User: The target is a GGDEF domain-containing protein from Rossellomorea, possibly just one domain of it, and the binder is a nanobody.

Target sequence: MKEKVDRELVILANQDDLTGVLNRRAFTRSAEEFVRHNEKGMQHSFLLFDVDHFKQINDTYGHLAGDQVLQDMSTTIQGQLTDKDLFGRYGGDEFAILLVDKGIEASNRFTEQLISSLHSTKSTVPYQVSIGITTFETSTLEELYACCDEALYEAKKAGRNQFKRW

Starting nanobody: QVQLQESGGGLVQPGGSLRLSCAASGSISSLDSMGWYRQAPGKQREPVAISPHRGDPEYAEPVKGRFTISRDNAQNKVYLQMNSLKPEDTAVYYCWLDRHYLASESWGQGTQVTVSS

This is the structural model for those sequences.
């Protein structure tokens, strides 16, 4: 009983209520610890993405439909991650992934498969994402976020529903 | 960690204007969200104006069209221009900073704004 209650309190502190992925505080803490203590010699990738036209989805179909899109997307993506990967929600429709031990080629394939899987989901409201990606051996969370934020902007300018590498 | 210092509060008549200023002790970048919250006596602290790390400024409904937030990242400052002030705007105004990429918040000590004839 006490151990179960403690486990539930940890989940509430670390997980996003809607999607069950890491909340912003837990994701940033875990990602920063990983990057700070990561040893040289392995490549990893950082992804930042959001749902294309998410405000329009909410305005057209209502907030319940928007919530369901985020839940469907999150569940679909979680099925493609390993236990070592980090997946979190920054807020609204903004999400991030840290892919452990995936360099440029592997993360490109992962991201292509991610976009393809979202096109084939059984959501009643179709949706797409735009993604910024970068690959690193050593970095800071600030640098990773800044690089991916710029790449995400470029993906949107290039027509959305795609990724750009920084 | 980052220290925020507000200034510019005071006593003003209804219909008047004030400009609040907030100085940060550390560097501020476009990746940071900044803003202003307020707390009237007996009420919960509420957002007033937010300059998010991405997107346009957001305003609470009671202040739309009257208040304007602006940032000077090079000087590590954020401002709140408050026009057409009403007695219900009376509150302690707090500067707020969120390092969005780190989920790290900072708050100022607050500056009193009093709107009274």
């Amino acid at each position: 009983m006490k151990e179960k209650v403690d486990r539930e309190l940890v989940i509430l502190a670390n997980q996003d209520d809607l999607t069950g992925v890491l909340n912003r505080r837990a994701f940033t803490r875990s990602a920063e610890e990983f990057v700070r203590h990561n040893e040289k010699g392995m490549q990893h990738s950082f992804l930042l993405f959001d749902v294309d036209h998410f405000k329009q989805i909410n305005d057209t179909y209502g907030h319940l439909a928007g919530d369901q899109v985020l839940q469907d997307m999150s569940t679909t993506i979680q099925g493609q991650l390993t236990d070592k990967d980090l997946f979190g929600r920054y807020g609204g429709d903004e999400f991030a992934i840290l892919l452990v031990d995936k360099g440029i080629e592997a993360s490109n394939r992962f991201t292509e498969q991610l976009i393809s899987s979202l096109h084939s989901t059984k959501s009643t409201v179709p949706y797409q994402v735009s993604i910024g990606i970068t690959t690193f051996e050593t970095s800071t969370l600030e640098e990773l976020y800044a690089c991916c934020d710029e790449a995400l902007y470029e993906a949107k300018k290039a027509g959305r529903n795609q990724f750009k590498r920084w | 960690q980052v220290q925020l210092q507000e200034s510019g509060g005071g006593l003003v008549q209804p219909g008047g204007s004030l400009r609040l200023s907030c100085a940060a002790s550390g560097s501020i970048s476009s990746l940071d969200s900044m803003g202003w919250y307020r707390q009237a006596p007996g009420k919960q602290r509420e957002p007033v104006a937010i300059s998010p790390h991405r997107g346009d400024p957001e305003y609470a409904e009671p202040v739309k069209g009257r208040f304007t937030i602006s940032r000077d990242n090079a000087q590590n400052k954020v401002y709140l221009q408050m026009n057409s002030l009403k007695p219900e705007d009376t509150a302690v105004y707090y500067c707020w900073l969120d390092r969005h990429y780190l989920a790290s918040e900072s708050w100022g000590q607050g500056t009193q704004v009093t709107v009274s004839s």

What is the site like?

Reply: It is mostly helical, including the target's Arg24, Thr28, Leu141, Glu142, Tyr145 and Asp149, while strands contribute residues such as Asp50, Tyr90 and Glu94. All structures and changes in binding here are computed, not measured. Numbering runs sequentially along each chain, without an antibody numbering scheme.

User: What happens with the binder's Leu31 to Tyr?

Reply: Leu31, in CDR1, rests against the target's Tyr145 and Ala146. Predicted affinity decreases relative to the starting design, so Leu stays. The candidate cannot be placed reliably, leaving it a guess that the larger ring fits poorly against this helix.

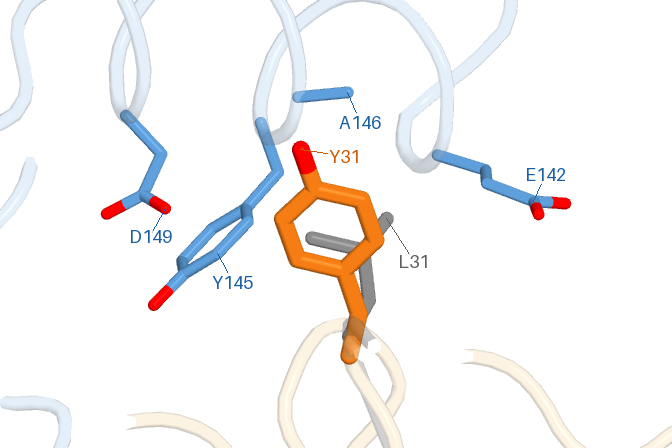
Binder Leu31 to Tyr, with the old side chain gray, the new one orange, and target Glu142, Tyr145, Ala146 and Asp149 blue. Throughout, dashed lines are the polar contacts of just the one model drawn; the description keeps to bonds found in a majority of the models.

User: And Arg99 to Asn?

Reply: Arg99, in CDR3, has no steady partner on the target. This candidate is inferior by the score and is set aside. Asn only grazes target Arg24 and Glu142, and the pose shifts: binder Arg54 trades its salt bridge with target Glu94 for one with Glu150. Arg99 may help position the binder indirectly.

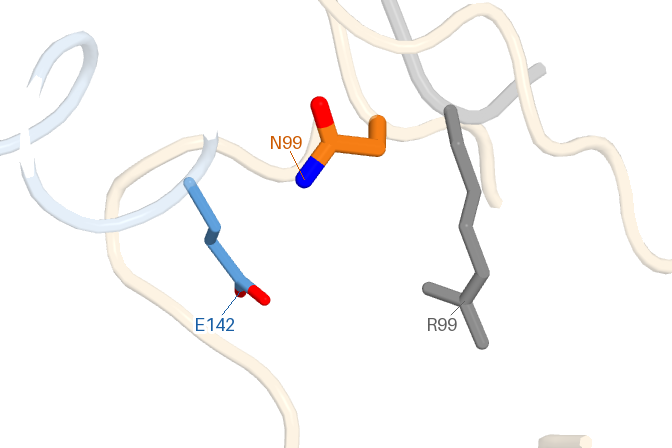
Binder Arg99 to Asn, with target Glu142.

User: What about Asp32 to Ala?

Reply: Asp32, in CDR1, also lacks a steady contact. Predicted binding is about the same, so the starting design stays. Ala makes no lasting contact either, and gains and losses elsewhere may cancel out.

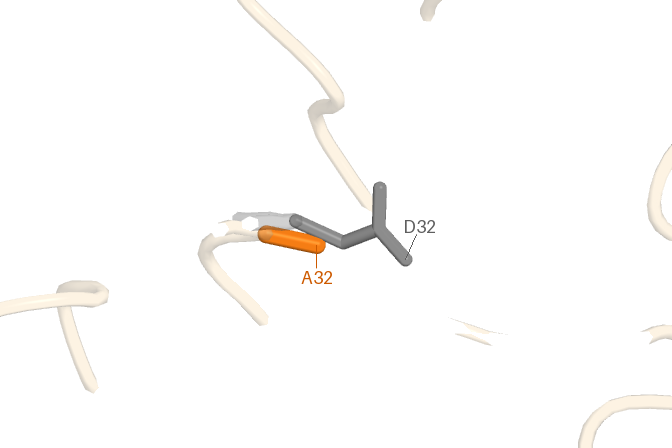
Binder Asp32 to Ala, with no target residue near enough to draw.

User: How do His100 to Trp and Ser104 to Thr fare together?

Reply: In CDR3, His100 hydrogen-bonds to target Arg24, Glu94 and Tyr145 and lies against Tyr90 and Tyr145, while Ser104 has no steady contact. The candidate is predicted to bind more tightly and becomes the best design so far.

Trp nestles against target Arg24, Tyr90 and Tyr145, hydrogen-bonding to Glu94 and, through a backbone interaction, Arg24. Binder His53 gains a hydrogen bond to target Glu94, while Thr104 finds no partner. The broader ring plausibly fills this aromatic patch better, though the mutations' effects are not separated.

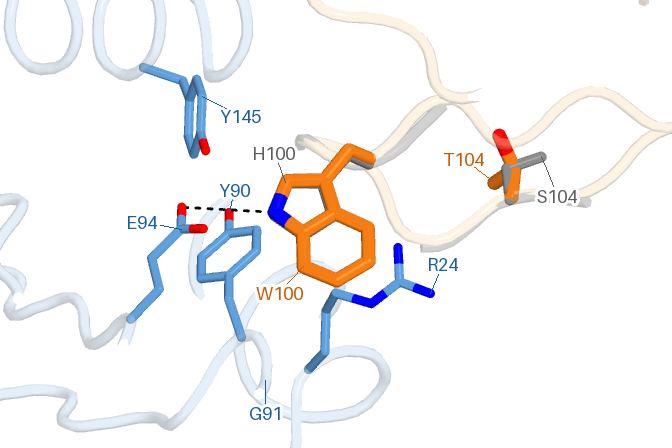
Binder His100 to Trp and Ser104 to Thr, with target Arg24, Tyr90, Glu94 and Tyr145.

User: From there, what about Gly55 to Arg with Trp100 to His?

Reply: Gly55, in CDR2, has no steady contact, while Trp100 sits among target Arg24, Tyr90, Glu94 and Tyr145. The pair is predicted to destabilize the complex and is dropped. Arg55 finds no partner, and His hydrogen-bonds to target Arg24 and Glu94 but packs only against Tyr90. Reduced packing could be responsible, although Arg55 may contribute.

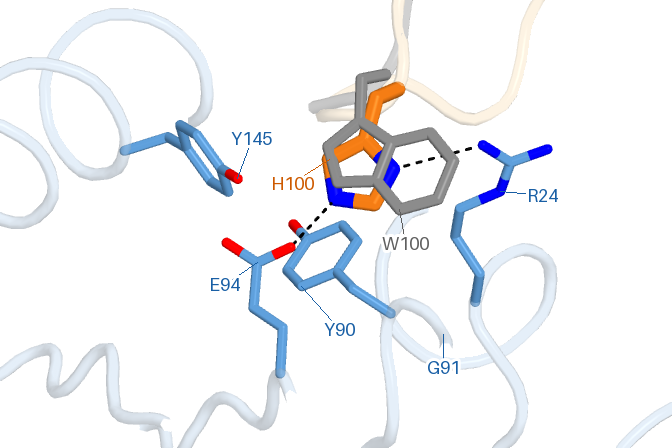
Binder Trp100 to His, with target Arg24, Tyr90, Glu94 and Tyr145.

User: And Trp100 to Val alone?

Reply: This replaces the same ring, with its packing and its hydrogen bond to target Glu94. Predicted binding is weaker, so Trp stays. Val touches only target Tyr90, suggesting that a short nonpolar side chain cannot span this patch or satisfy its polar groups.

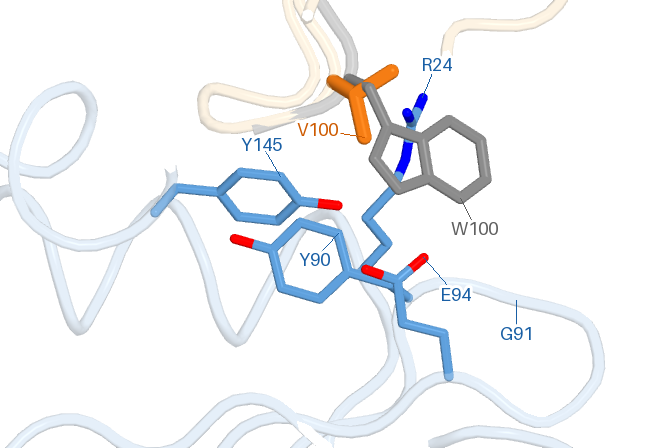
Binder Trp100 to Val, with target Arg24, Tyr90, Glu94 and Tyr145.

User: What of Trp100 to His with Tyr101 to Phe?

Reply: Beside Trp100 and its aromatic patch, CDR3's Tyr101 lies against target Glu142 and Tyr145, with a backbone hydrogen bond to Tyr90. Predicted affinity decreases sharply, and neither mutation is kept. No dependable pose emerges, so contacts cannot explain the drop or divide it between the mutations.

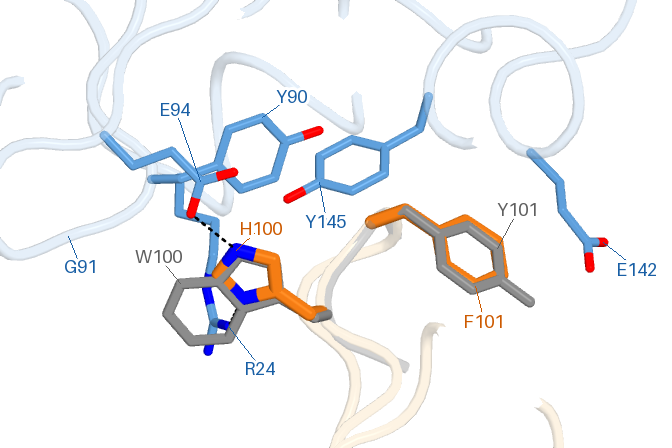
Binder Trp100 to His and Tyr101 to Phe, with target Arg24, Tyr90, Glu94, Glu142 and Tyr145.

User: What does Tyr101 to Ala do?

Reply: It removes the ring lying against target Glu142 and Tyr145. The candidate is superior by the score and becomes the best design so far.

Ala keeps the backbone hydrogen bond to target Tyr90 and still touches Tyr145. Target Glu142 now forms a salt bridge with binder Arg99 and contacts binder Leu102, although binder His53 loses its bond to target Tyr145. A backbone bond needs no large side chain, and trimming the ring may give its neighbors access to Glu142.

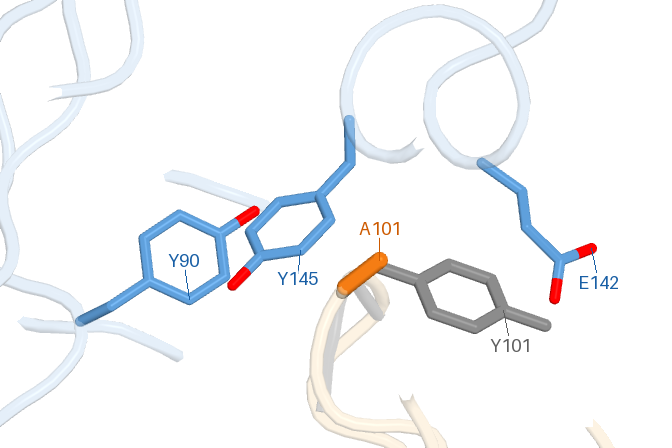
Binder Tyr101 to Ala, with target Tyr90, Glu142 and Tyr145.

User: How about Leu102 to Met?

Reply: Leu102, in CDR3, leans on target Leu141 and Glu142 and has a backbone hydrogen bond to Thr28. Predicted affinity is essentially unchanged, so Leu stays. Met keeps the packing and reaches target Glu32 but loses the hydrogen bond. Its flexible, nonpolar chain seems an adequate substitute.

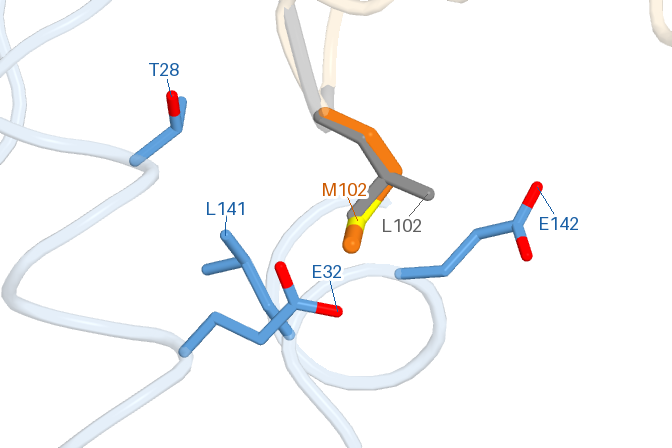
Binder Leu102 to Met, with target Thr28, Glu32, Leu141 and Glu142.

User: And Ala103 to Leu?

Reply: Ala103, in CDR3, sits against target Arg24 and Thr28. The candidate is predicted to bind much more weakly and is discarded. Its placement is uncertain, but there may be too little room against this helix for a branched side chain.

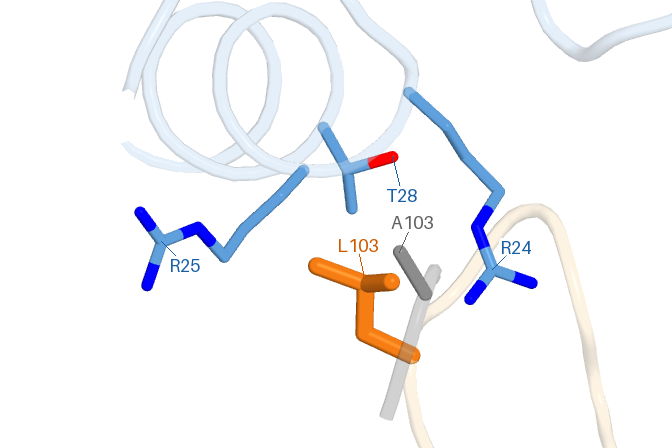
Binder Ala103 to Leu, with target Arg24, Arg25 and Thr28.

User: What about Ala103 to Gln?

Reply: This puts a polar chain where Ala meets target Arg24 and Thr28. Predicted binding is far weaker, again without a reliable pose, and Ala stays. Since polar and nonpolar replacements both fare poorly, size is the likelier problem.

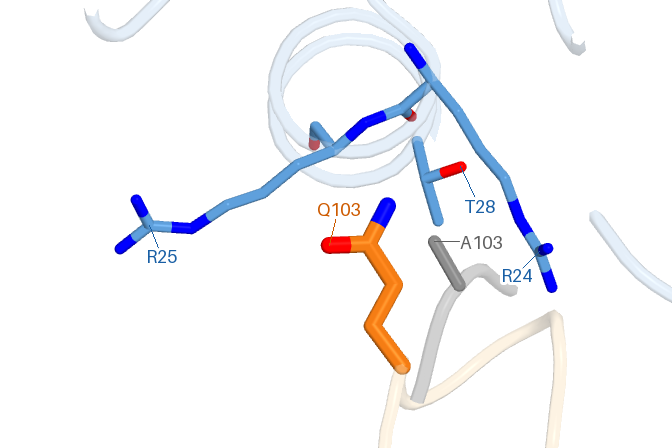
Binder Ala103 to Gln, with target Arg24, Arg25 and Thr28.

User: How do Asp98 to Gly and Leu102 to Tyr fare together?

Reply: Asp98, in CDR3, forms a salt bridge with target Arg24, while Leu102 meets target Thr28, Leu141 and Glu142. The candidate is far inferior by the score and is not kept. Its contacts cannot be assigned with confidence. Losing the charge, loosening the loop with Gly or adding a bulky ring could each matter.

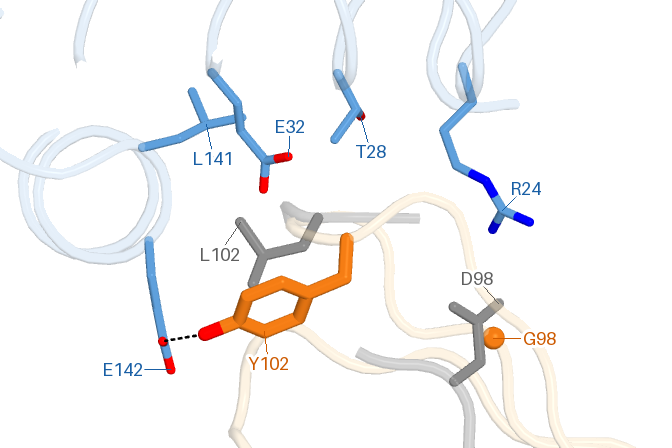
Binder Asp98 to Gly and Leu102 to Tyr, with target Arg24, Thr28, Glu32, Leu141 and Glu142.

User: And Asp98 to Trp alone?

Reply: This replaces the carboxylate paired with target Arg24. The mutation is predicted to destabilize the complex greatly, so Asp stays. No trustworthy pose is available. The salt bridge probably matters, though Trp's bulk could also be at fault.

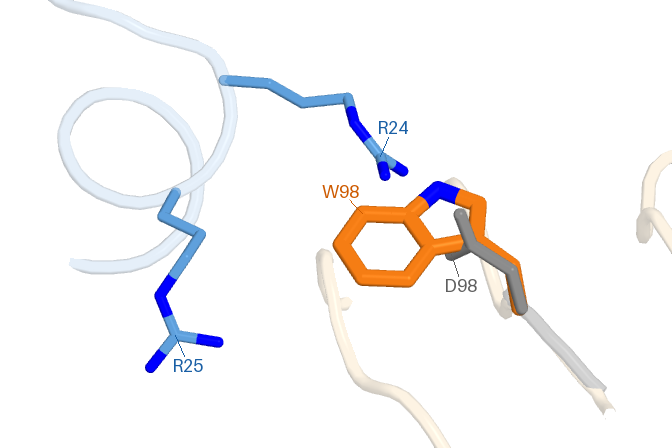
Binder Asp98 to Trp, laid onto the earlier design's pose, with target Arg24 and Arg25.

User: What happens with Arg54 to Tyr?

Reply: Arg54, in CDR2, forms salt bridges with target Asp50, Glu94 and Asp149, while lying near the similarly charged Lys156. Predicted affinity decreases steeply, and Arg is retained. The candidate has no well-defined placement, but neutral Tyr presumably cannot replace a positive charge within this acidic cluster.

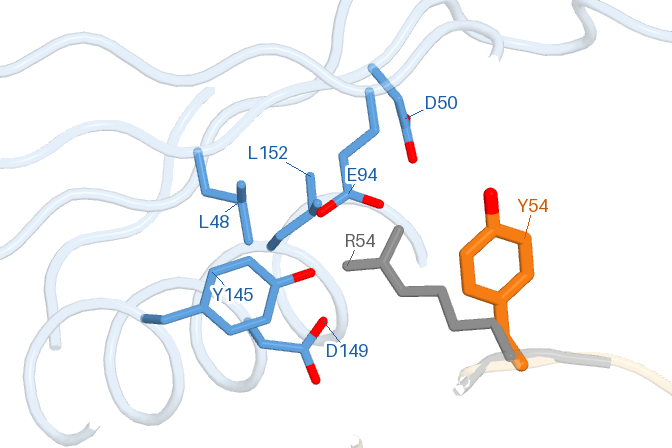
Binder Arg54 to Tyr, laid onto the earlier design's pose, with target Asp50, Glu94, Tyr145 and Asp149.

User: What about Leu102 to Gln?

Reply: Leu102 rests against target Leu141 and Glu142, with its backbone bond to Thr28. This candidate is predicted to bind far more weakly and is dropped. Gln keeps that bond and touches target Glu32 and Glu142, but loses Leu141. A polar amide is probably a poor partner for that hydrophobic side chain.

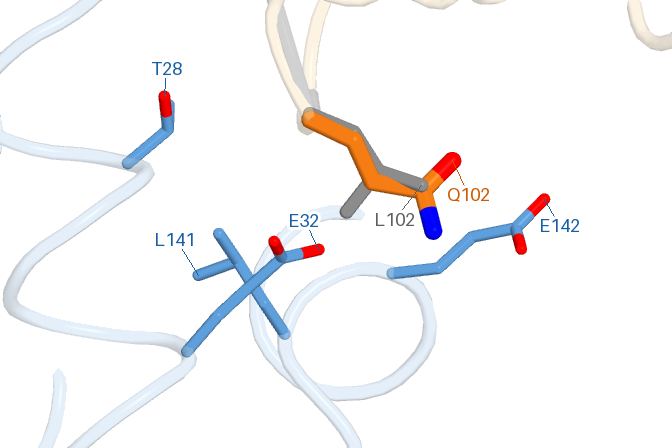
Binder Leu102 to Gln, with target Thr28, Glu32, Leu141 and Glu142.

User: And Asp32 to Tyr?

Reply: In the current design, Asp32 lies near target Glu142, another negative charge. Predicted affinity increases, making this the best design so far.

Tyr only brushes Glu142. Binder His53 regains its hydrogen bond to target Tyr145 as binder Trp100 loses one to it, and binder Ala101 now touches target Glu142. Relief of charge repulsion is a plausible reason. Ala also removed the charge and made little difference, but in the starting design, where Asp32 showed no such close approach.

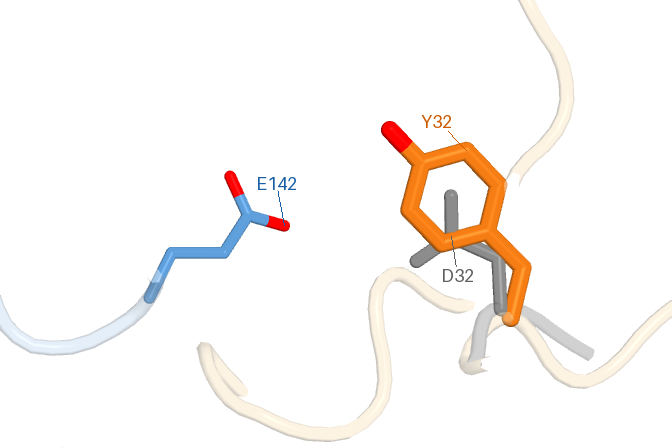
Binder Asp32 to Tyr, with target Glu142.

User: How does Leu102 to Phe fare?

Reply: Leu102 now touches target Glu32, Leu141 and Glu142, still with its backbone bond to Thr28. Predicted binding is much weaker, so Leu stays. Phe keeps all those partners, and binder Trp100 regains a hydrogen bond to target Tyr145, so the contacts do not explain the result. A rigid ring might fit less comfortably than Leu or Met.

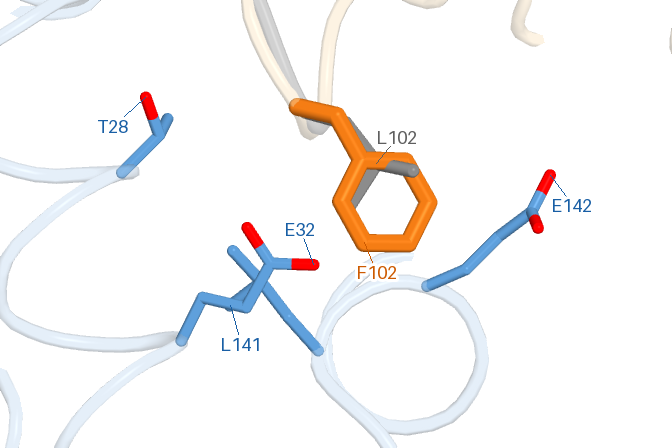
Binder Leu102 to Phe, with target Thr28, Glu32, Leu141 and Glu142.

User: Which design is best overall?

Reply: It is the one carrying Asp32 to Tyr, His100 to Trp, Tyr101 to Ala and Ser104 to Thr. Its predicted binding is far stronger than the starting design's, with moderate confidence in the modelled interface.

Final sequence: QVQLQESGGGLVQPGGSLRLSCAASGSISSLYSMGWYRQAPGKQREPVAISPHRGDPEYAEPVKGRFTISRDNAQNKVYLQMNSLKPEDTAVYYCWLDRWALATESWGQGTQVTVSS

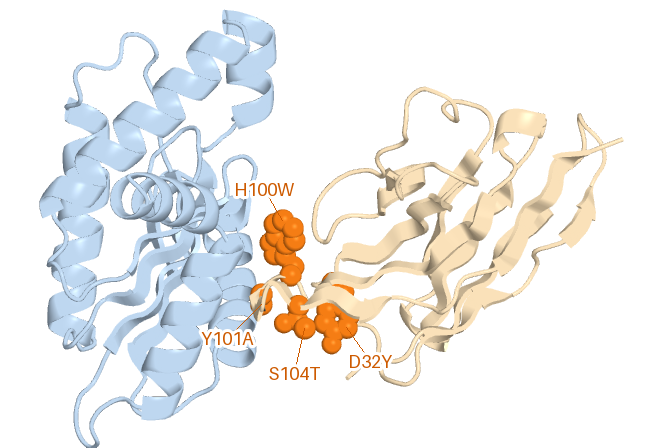
The whole final complex, with the target pale blue, the binder pale orange and side chains that differ from the start as orange spheres.

User: What does this target want from a binder?

Reply: The predictions favor complementary charges from CDR2 and CDR3: binder Arg54 in the target's cluster of Asp50, Glu94 and Asp149, binder Asp98 against target Arg24, and binder Arg99 against target Glu142.

They also favor a particular pattern of sizes along CDR3. Position 100 suits a broad aromatic that can donate a hydrogen bond, with Trp reaching target Arg24, Tyr90, Glu94 and Tyr145. Ala suffices at 101, preserving the backbone bond to target Tyr90. Position 102 prefers a nonpolar, nonaromatic chain, Leu or Met, against target Leu141, and 103 does best staying small. In CDR1, they favor Leu31 against target Tyr145 and Ala146, and Tyr over Asp at 32. Thr104 is carried along without evidence of a benefit of its own.

The predictions argue against replacing the binder's charged residues at 54, 98 and 99, shrinking Trp100, enlarging Ala103, or placing Tyr at 31 or Gln or Phe at 102.